The target is a DNA ligase OB-like domain-containing protein from Bradyrhizobium, and the sequence used here may represent a single domain of it.

Target sequence: MEYANDLGHEGLVLRQRNHWIKVKPEETHDVTITGFFEGRGKHSGRLGYVTTAKGGVGSGFSDTERELLWAEAKAGRLVGQMIEVSCLEITLDGQFRHPFFVRMRPDKTVT

Starting nanobody (VHH): DVQLQASGGGSVQAGGSLRLSCVASQNISVFFSVGWYRQVPGSQRERVALIEEDRIDYAGSVEGRFTISRDNAKNSIYLQMNNLKPEDSAVYYCRAQFIPPYWGQGTQVTVSS

Modelled complex:
């Protein structure tokens, strides 16, 4: 199996005889939290997901992060915080595809 | 809420060593930065050492003498202080930043001539 990166394109293209497998590296984006929602089930009383201009982000939070973010949300300090999000791509409508929370970016949050 | 418990302060002669410990009530791997600050009465709290992502930063006055480290499995942050000088006397506070900074209650370090 030989690898090829189709330059100017969305990632690595794997070629194996008469078959193509597209391998796309994740993108990361810094986005601002615009809203939040409580979790359900085991995440009741914790953060469920946040909203951003590029869509909702509900995956990638540790249990500790869900607890701390929910406390900040209840204290009125969550909206406006900058976060780093990885995703497969941004759609033509400007929305995340497959977003995953990576970390808080207090270094990039304007206070 | 995050609670930080600092310990390990005390009195020591100049040239001596102390090791400060800070135990967090939460998993410290989630914090953007963790570190140590110090304060003498009548002055602002000053940075001593930070771990920020994968970078360590020391105040110039302590570089080469102090070493910061952390142990994520023990939710602990450490400051090894060697070759202590009287001007290192202060209350030492651990700090962890997620969104707001969280502070420990402080531990007194007193270095005698």
């Amino acid at each position: 199996m030989e690898y090829a990166n189709d330059l100017g394109h969305e990632g690595l293209v794997l070629r194996q005889r008469n078959h193509w497998i597209k391998v796309k590296p994740e993108e990361t984006h810094d986005v601002t939290i615009t809203g939040f929602f409580e979790g359900r089930g085991k995440h009741s009383g914790r953060l469920g997901y946040v909203t951003t201009a590029k869509g909702g982000v509900g995956s990638g939070f540790s249990d500790t992060e869900r607890e701390l973010l929910w406390a900040e949300a209840k204290a009125g300090r969550l909206v406006g915080q900058m976060i780093e999000v990885s995703c497969l791509e941004i759609t033509l409508d400007g929305q995340f595809r497959h977003p995953f929370f990576v970390r808080m970016r207090p270094d990039k949050t304007v206070t | 809420d995050v609670q930080l418990q600092a310990s390990g302060g005390g009195s020591v002669q100049a040239g001596g060593s102390l090791r400060l410990s800070c135990v967090a009530s939460q998993n410290i791997s989630v914090f953007f930065s963790v570190g140590w600050y110090r304060q003498v009465p009548g002055s602002q709290r000053e940075r001593v050492a930070l771990i920020e992502e994968d970078r360590i930063d020391y105040a110039g006055s302590v570089e080469g003498r102090f070493t910061i480290s952390r142990d994520n499995a023990k939710n602990s942050i450490y400051l090894q202080m060697n070759n202590l000088k009287p001007e290192d006397s202060a209350v030492y506070y651990c700090r962890a930043q997620f969104i707001p900074p969280y502070w420990g209650q402080g531990t007194q370090v007193t270095v005698s001539s």

Numbering is sequential along each chain and follows no antibody scheme. The site on the target has two sides. One is a helix that carries the nonpolar L68 and L69 among T64 and the acidic E65, E67 and E72, with R77, L78 and Q81 nearby. The other runs from M104 through R105 and P106 to D107. All structures and binding effects described here are predicted by a model, and none is an experimental finding.

The starting nanobody is the first incumbent, the best design so far, on which substitutions are made. The first design carries Y102L, replacing a CDR3 tyrosine that hydrogen-bonds to target E72. It ranks worse and yields no reliable pose. Leucine cannot donate that hydrogen bond, which probably accounts for the decline.

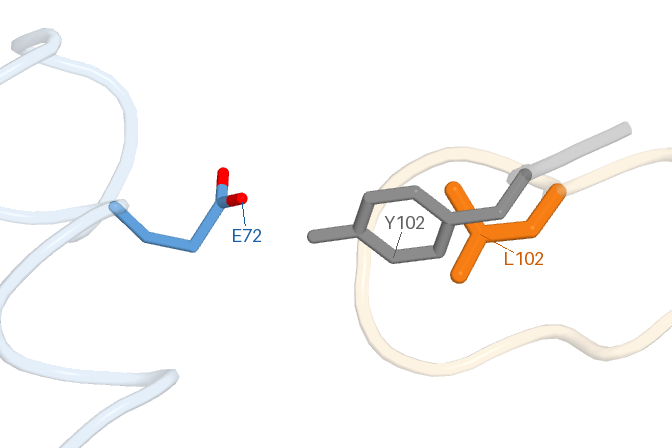
Y102L beside target E72, with the old side chain in gray, the new one in orange and the target in blue. Only one of the repeated predictions is pictured each time, with dashes for its possible hydrogen bonds; the description keeps to bonds found in a majority of the models.

F32S+Y102V replaces the same tyrosine along with a CDR1 phenylalanine that rests on target P106 and D107. The calculation strongly disfavors the pair, and the binder cannot be placed with confidence. An aromatic surface and a hydrogen-bond donor disappear together, so their costs cannot be separated.

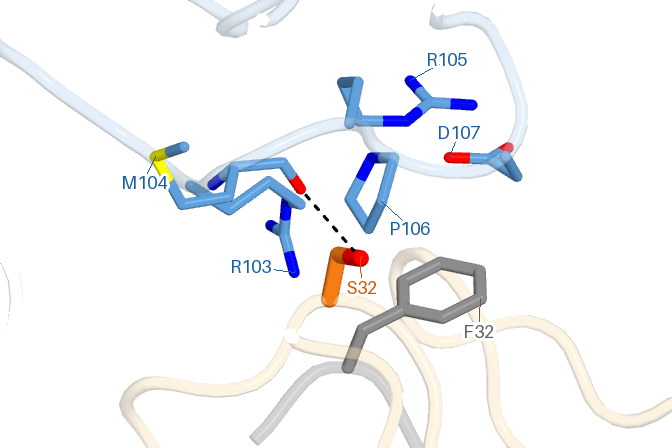
F32S with the target stretch from R103 to D107.

E53F+P100G alters a CDR2 glutamate, which forms a salt bridge with target R105 near the like-charged D107, and a CDR3 proline lying against target E72. This design is expected to be a much weaker binder. Its pose is uncertain, but phenylalanine cannot keep the ion pair, and glycine may loosen a loop that proline restrains.

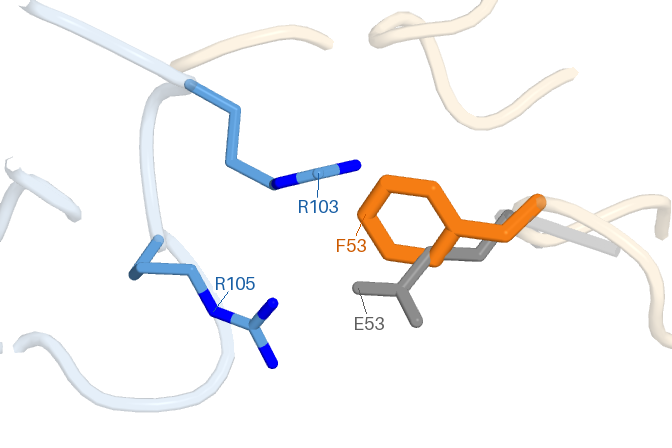
E53F laid onto the earlier design's pose, near target R103 and R105.

In CDR3, F98 contacts target L68, L69 and M104, while its neighbor I99 meets target E72, Q81 and M104. Changing both, as F98G+I99T, ranks far worse. No dependable pose emerges, plausibly because the loop loses much of the nonpolar surface that spans the two sides of the site.

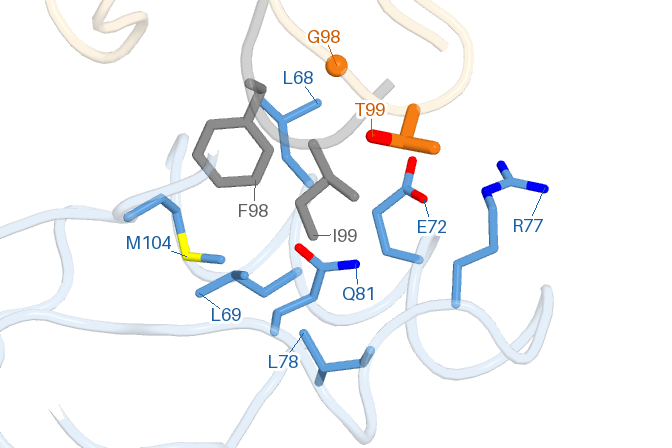
F98G+I99T laid onto the earlier design's pose, with target residues including L68, L69, E72 and M104.

F98Y adds a hydroxyl to the ring that sits against target L68, L69 and M104. The substitution is predicted to impair binding, and it leaves the pose in doubt. A polar group is probably costly to bury among these hydrophobic side chains.

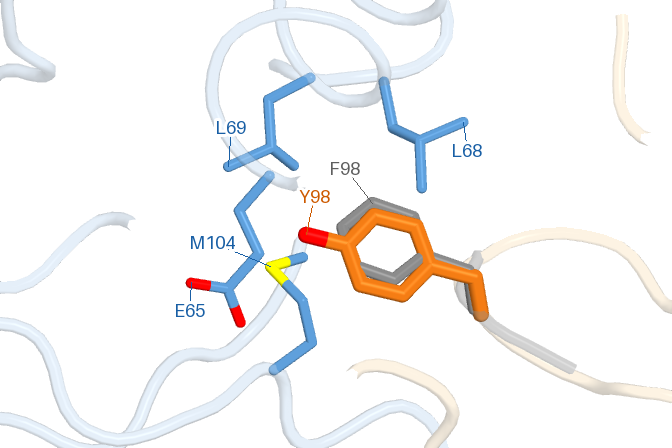
F98Y among target E65, L68, L69 and M104.

F32G removes the CDR1 side chain that covers target P106 and D107. The design is inferior by the score and has no well-defined pose. Aromatic rings often stack favorably on proline, and glycine offers nothing comparable.

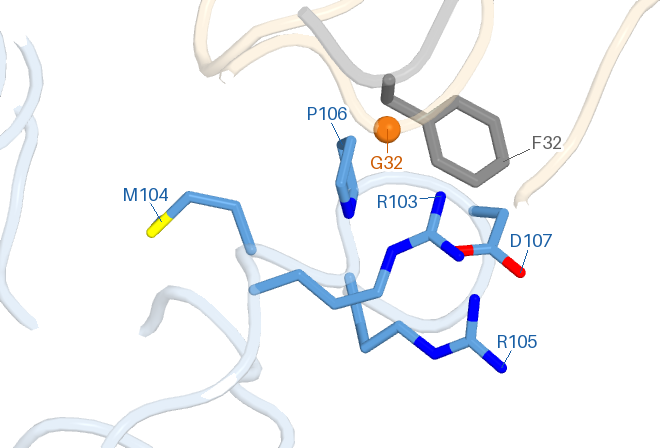
F32G alongside target residues R103 through D107.

F32L puts an aliphatic side chain in place of the same ring over target P106 and D107. It ranks worse, again without a trustworthy pose. Hydrophobicity alone seems insufficient here, which suggests that the ring's size or flat face matters.

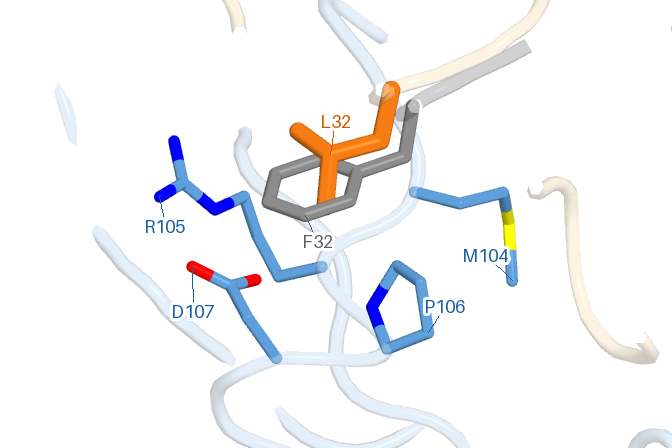
F32L with target M104, R105, P106 and D107.

P100R exchanges the CDR3 proline next to target E72 for arginine. The calculation favors it, and it becomes the incumbent. R100 forms a salt bridge with E72, a gain that apparently outweighs its closeness to the positive target R77. Elsewhere, binder F98 gains contact with target E65, and binder N27 leaves target T64.

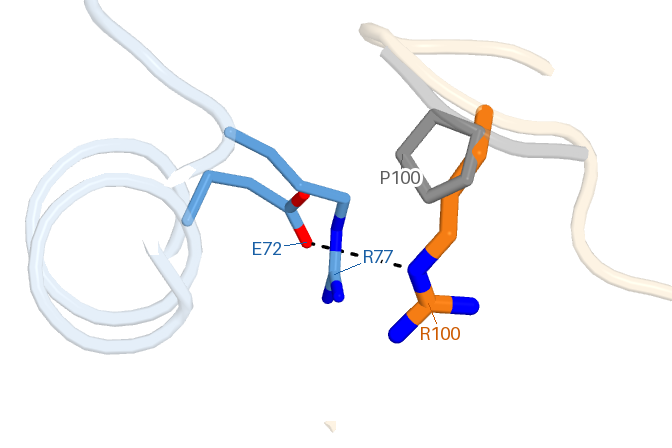
P100R with target E72 and R77.

R100T replaces that arginine, paired with target E72 and close to R77, with a short, neutral side chain. Weaker binding is expected. T100 only grazes R77, and binder F98 loses its contact with target E65. Relief from charge repulsion evidently does not repay the missing salt bridge.

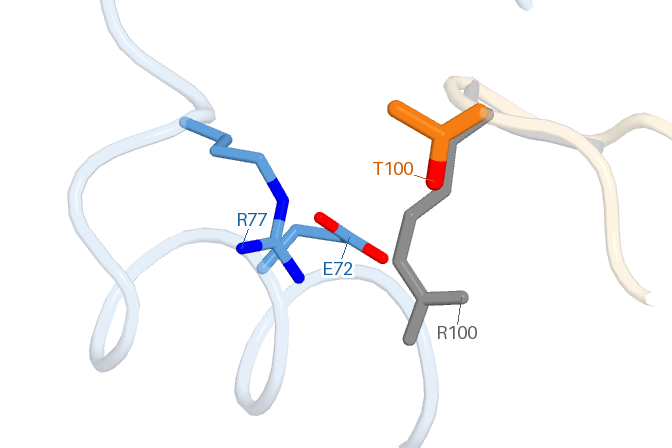
R100T near target E72 and R77.

Q97L changes a CDR3 glutamine that leans on target P106. The design is superior by the score, so the incumbent now carries Q97L+P100R. Leucine touches the same proline, and the contacts alone do not explain the gain. A nonpolar side chain may suit the proline ring better and shed its water more cheaply than an amide.

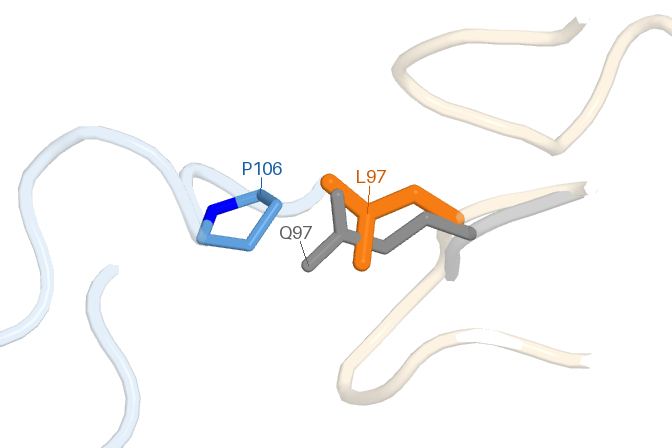
Q97L beside target P106.

Q26S+L97S places serines at a CDR1 position touching target T64 and at the CDR3 position touching target P106. It ranks far worse than the incumbent. S26 scarcely reaches T64 and S97 makes no lasting contact, although binder N27 returns to T64. Both serines are probably too short to maintain the packing.

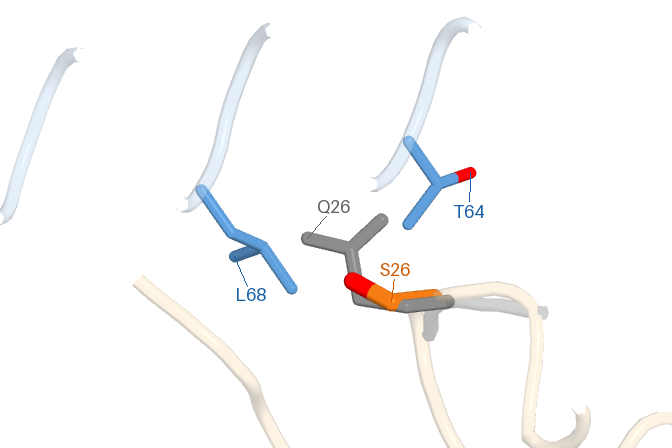
Q26S with target T64 and L68.

F32A trims the ring on target P106 and D107 to a methyl group. This is predicted to impair binding. Alanine still touches P106 but no longer D107, and binder F98 parts from target E65. The result fits a need for broad coverage at position 32.

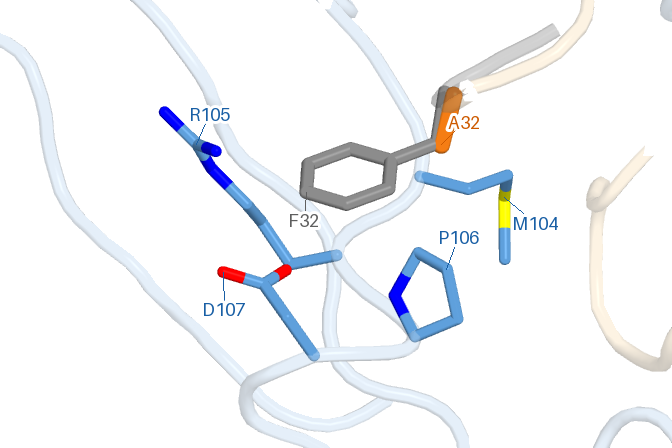
F32A facing target residues M104 through D107.

F32L+F98D replaces two phenylalanines, the first on target P106 and D107, the second on target E65, L68, L69 and M104. The design is far inferior by the score, with no credible pose. F32L is already disfavored alone in the starting nanobody, and aspartate likely adds a penalty by bringing negative charge to a nonpolar patch bordered by glutamates.

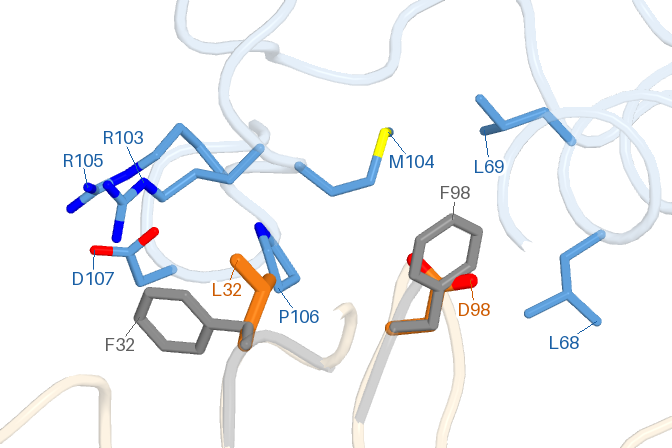
F32L+F98D laid onto the earlier design's pose, with target L68, L69 and R103 through D107.

L97N+R100T changes the leucine on target P106 and the arginine paired with target E72. A much weaker binder is expected. N97 merely brushes P106, and T100 hardly meets target R77. Binder N27 regains target T64, while binder F98 loses target E65. R100T is unfavorable by itself in an earlier design, and poorer packing at position 97 probably compounds the loss.

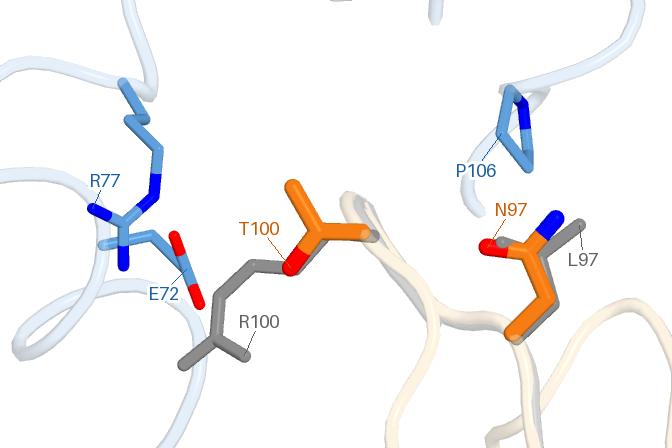
L97N+R100T with target E72, R77 and P106.

Q26K+F98L alters the CDR1 glutamine on target T64 and the CDR3 ring on target E65, L68, L69 and M104. The pair is predicted to improve binding and joins Q97L+P100R in the incumbent. K26 keeps T64 and adds a salt bridge to target E67, while L98 retains the nonpolar partners and gives up E65. Binder N27, F31 and I99 gain contacts with target T64, L68 and L69, respectively. The new ion pair, a closer fit to the helix, or both could be responsible, since neither substitution is tested alone.

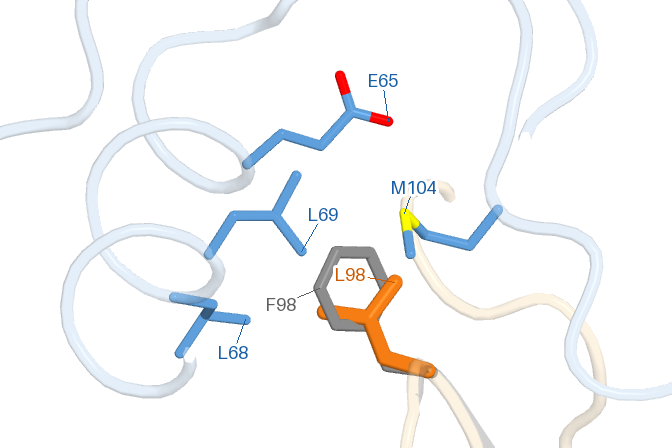
F98L among target E65, L68, L69 and M104.

F32S, now on its own, puts a small polar residue where the ring meets target P106 and D107. The calculation disfavors it. Serine keeps only P106, while binder E53 gains contact with target R103 and is no longer near D107. Those adjustments apparently fail to make up for the lost aromatic surface.

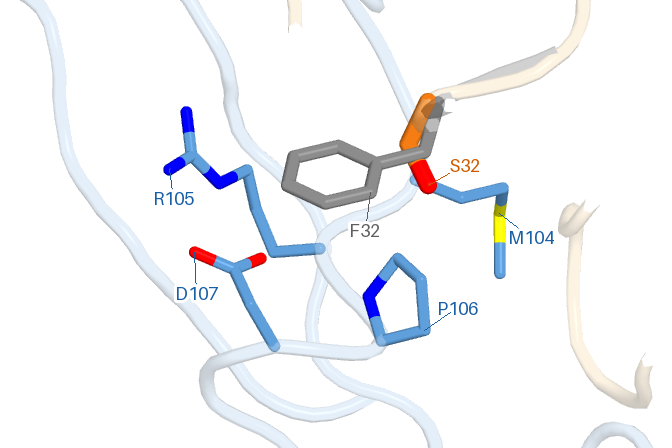
F32S beside target M104, R105, P106 and D107.

K26R+E53D exchanges the lysine on target T64 and E67, and the glutamate paired with target R105, for residues of the same charge. It ranks about the same, and the incumbent stays. R26 preserves the lysine's contacts, D53 forms salt bridges with target R103 and R105, and binder N27 loses target T64. Charge may matter more than exact shape at these positions, although opposing effects could also cancel.

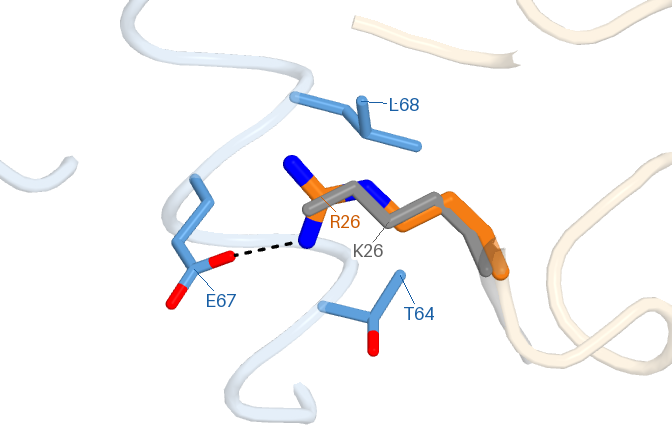
K26R with target T64, E67 and L68.

The best design overall is Q26K+Q97L+F98L+P100R. It ranks far better than the starting nanobody, and its interface is predicted with confidence.

Final sequence: DVQLQASGGGSVQAGGSLRLSCVASKNISVFFSVGWYRQVPGSQRERVALIEEDRIDYAGSVEGRFTISRDNAKNSIYLQMNNLKPEDSAVYYCRALLIRPYWGQGTQVTVSS

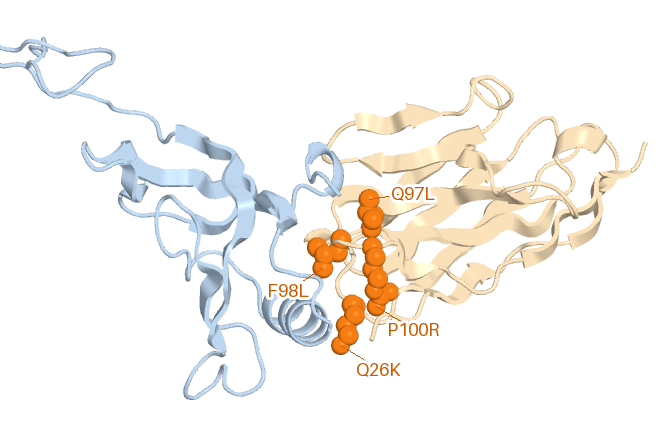
The whole final complex, with the target in pale blue, the binder in pale orange and the side chains that differ from the start as orange spheres.

Against this target, the predictions favor a nonpolar center supplied by CDR3, with binder L97 on target P106, binder L98 on target L68, L69 and M104, and binder I99 alongside. In CDR1 they favor phenylalanine at position 32, over target P106 and D107, where glycine, alanine, serine and leucine all rank lower.

Around that center, they favor partners for the target's charges: a long, positive side chain at binder position 26 for E67, arginine at 100 and a hydrogen-bonding tyrosine at 102 for E72, and an acidic residue at 53 for R105. The evidence for positions 26, 53 and 99, and for leucine at 98, comes only from combined substitutions and is less certain. The changes to avoid, by these calculations, are shrinking binder F32, putting polar, charged or very small residues at positions 97 to 99, and removing either polar partner of target E72.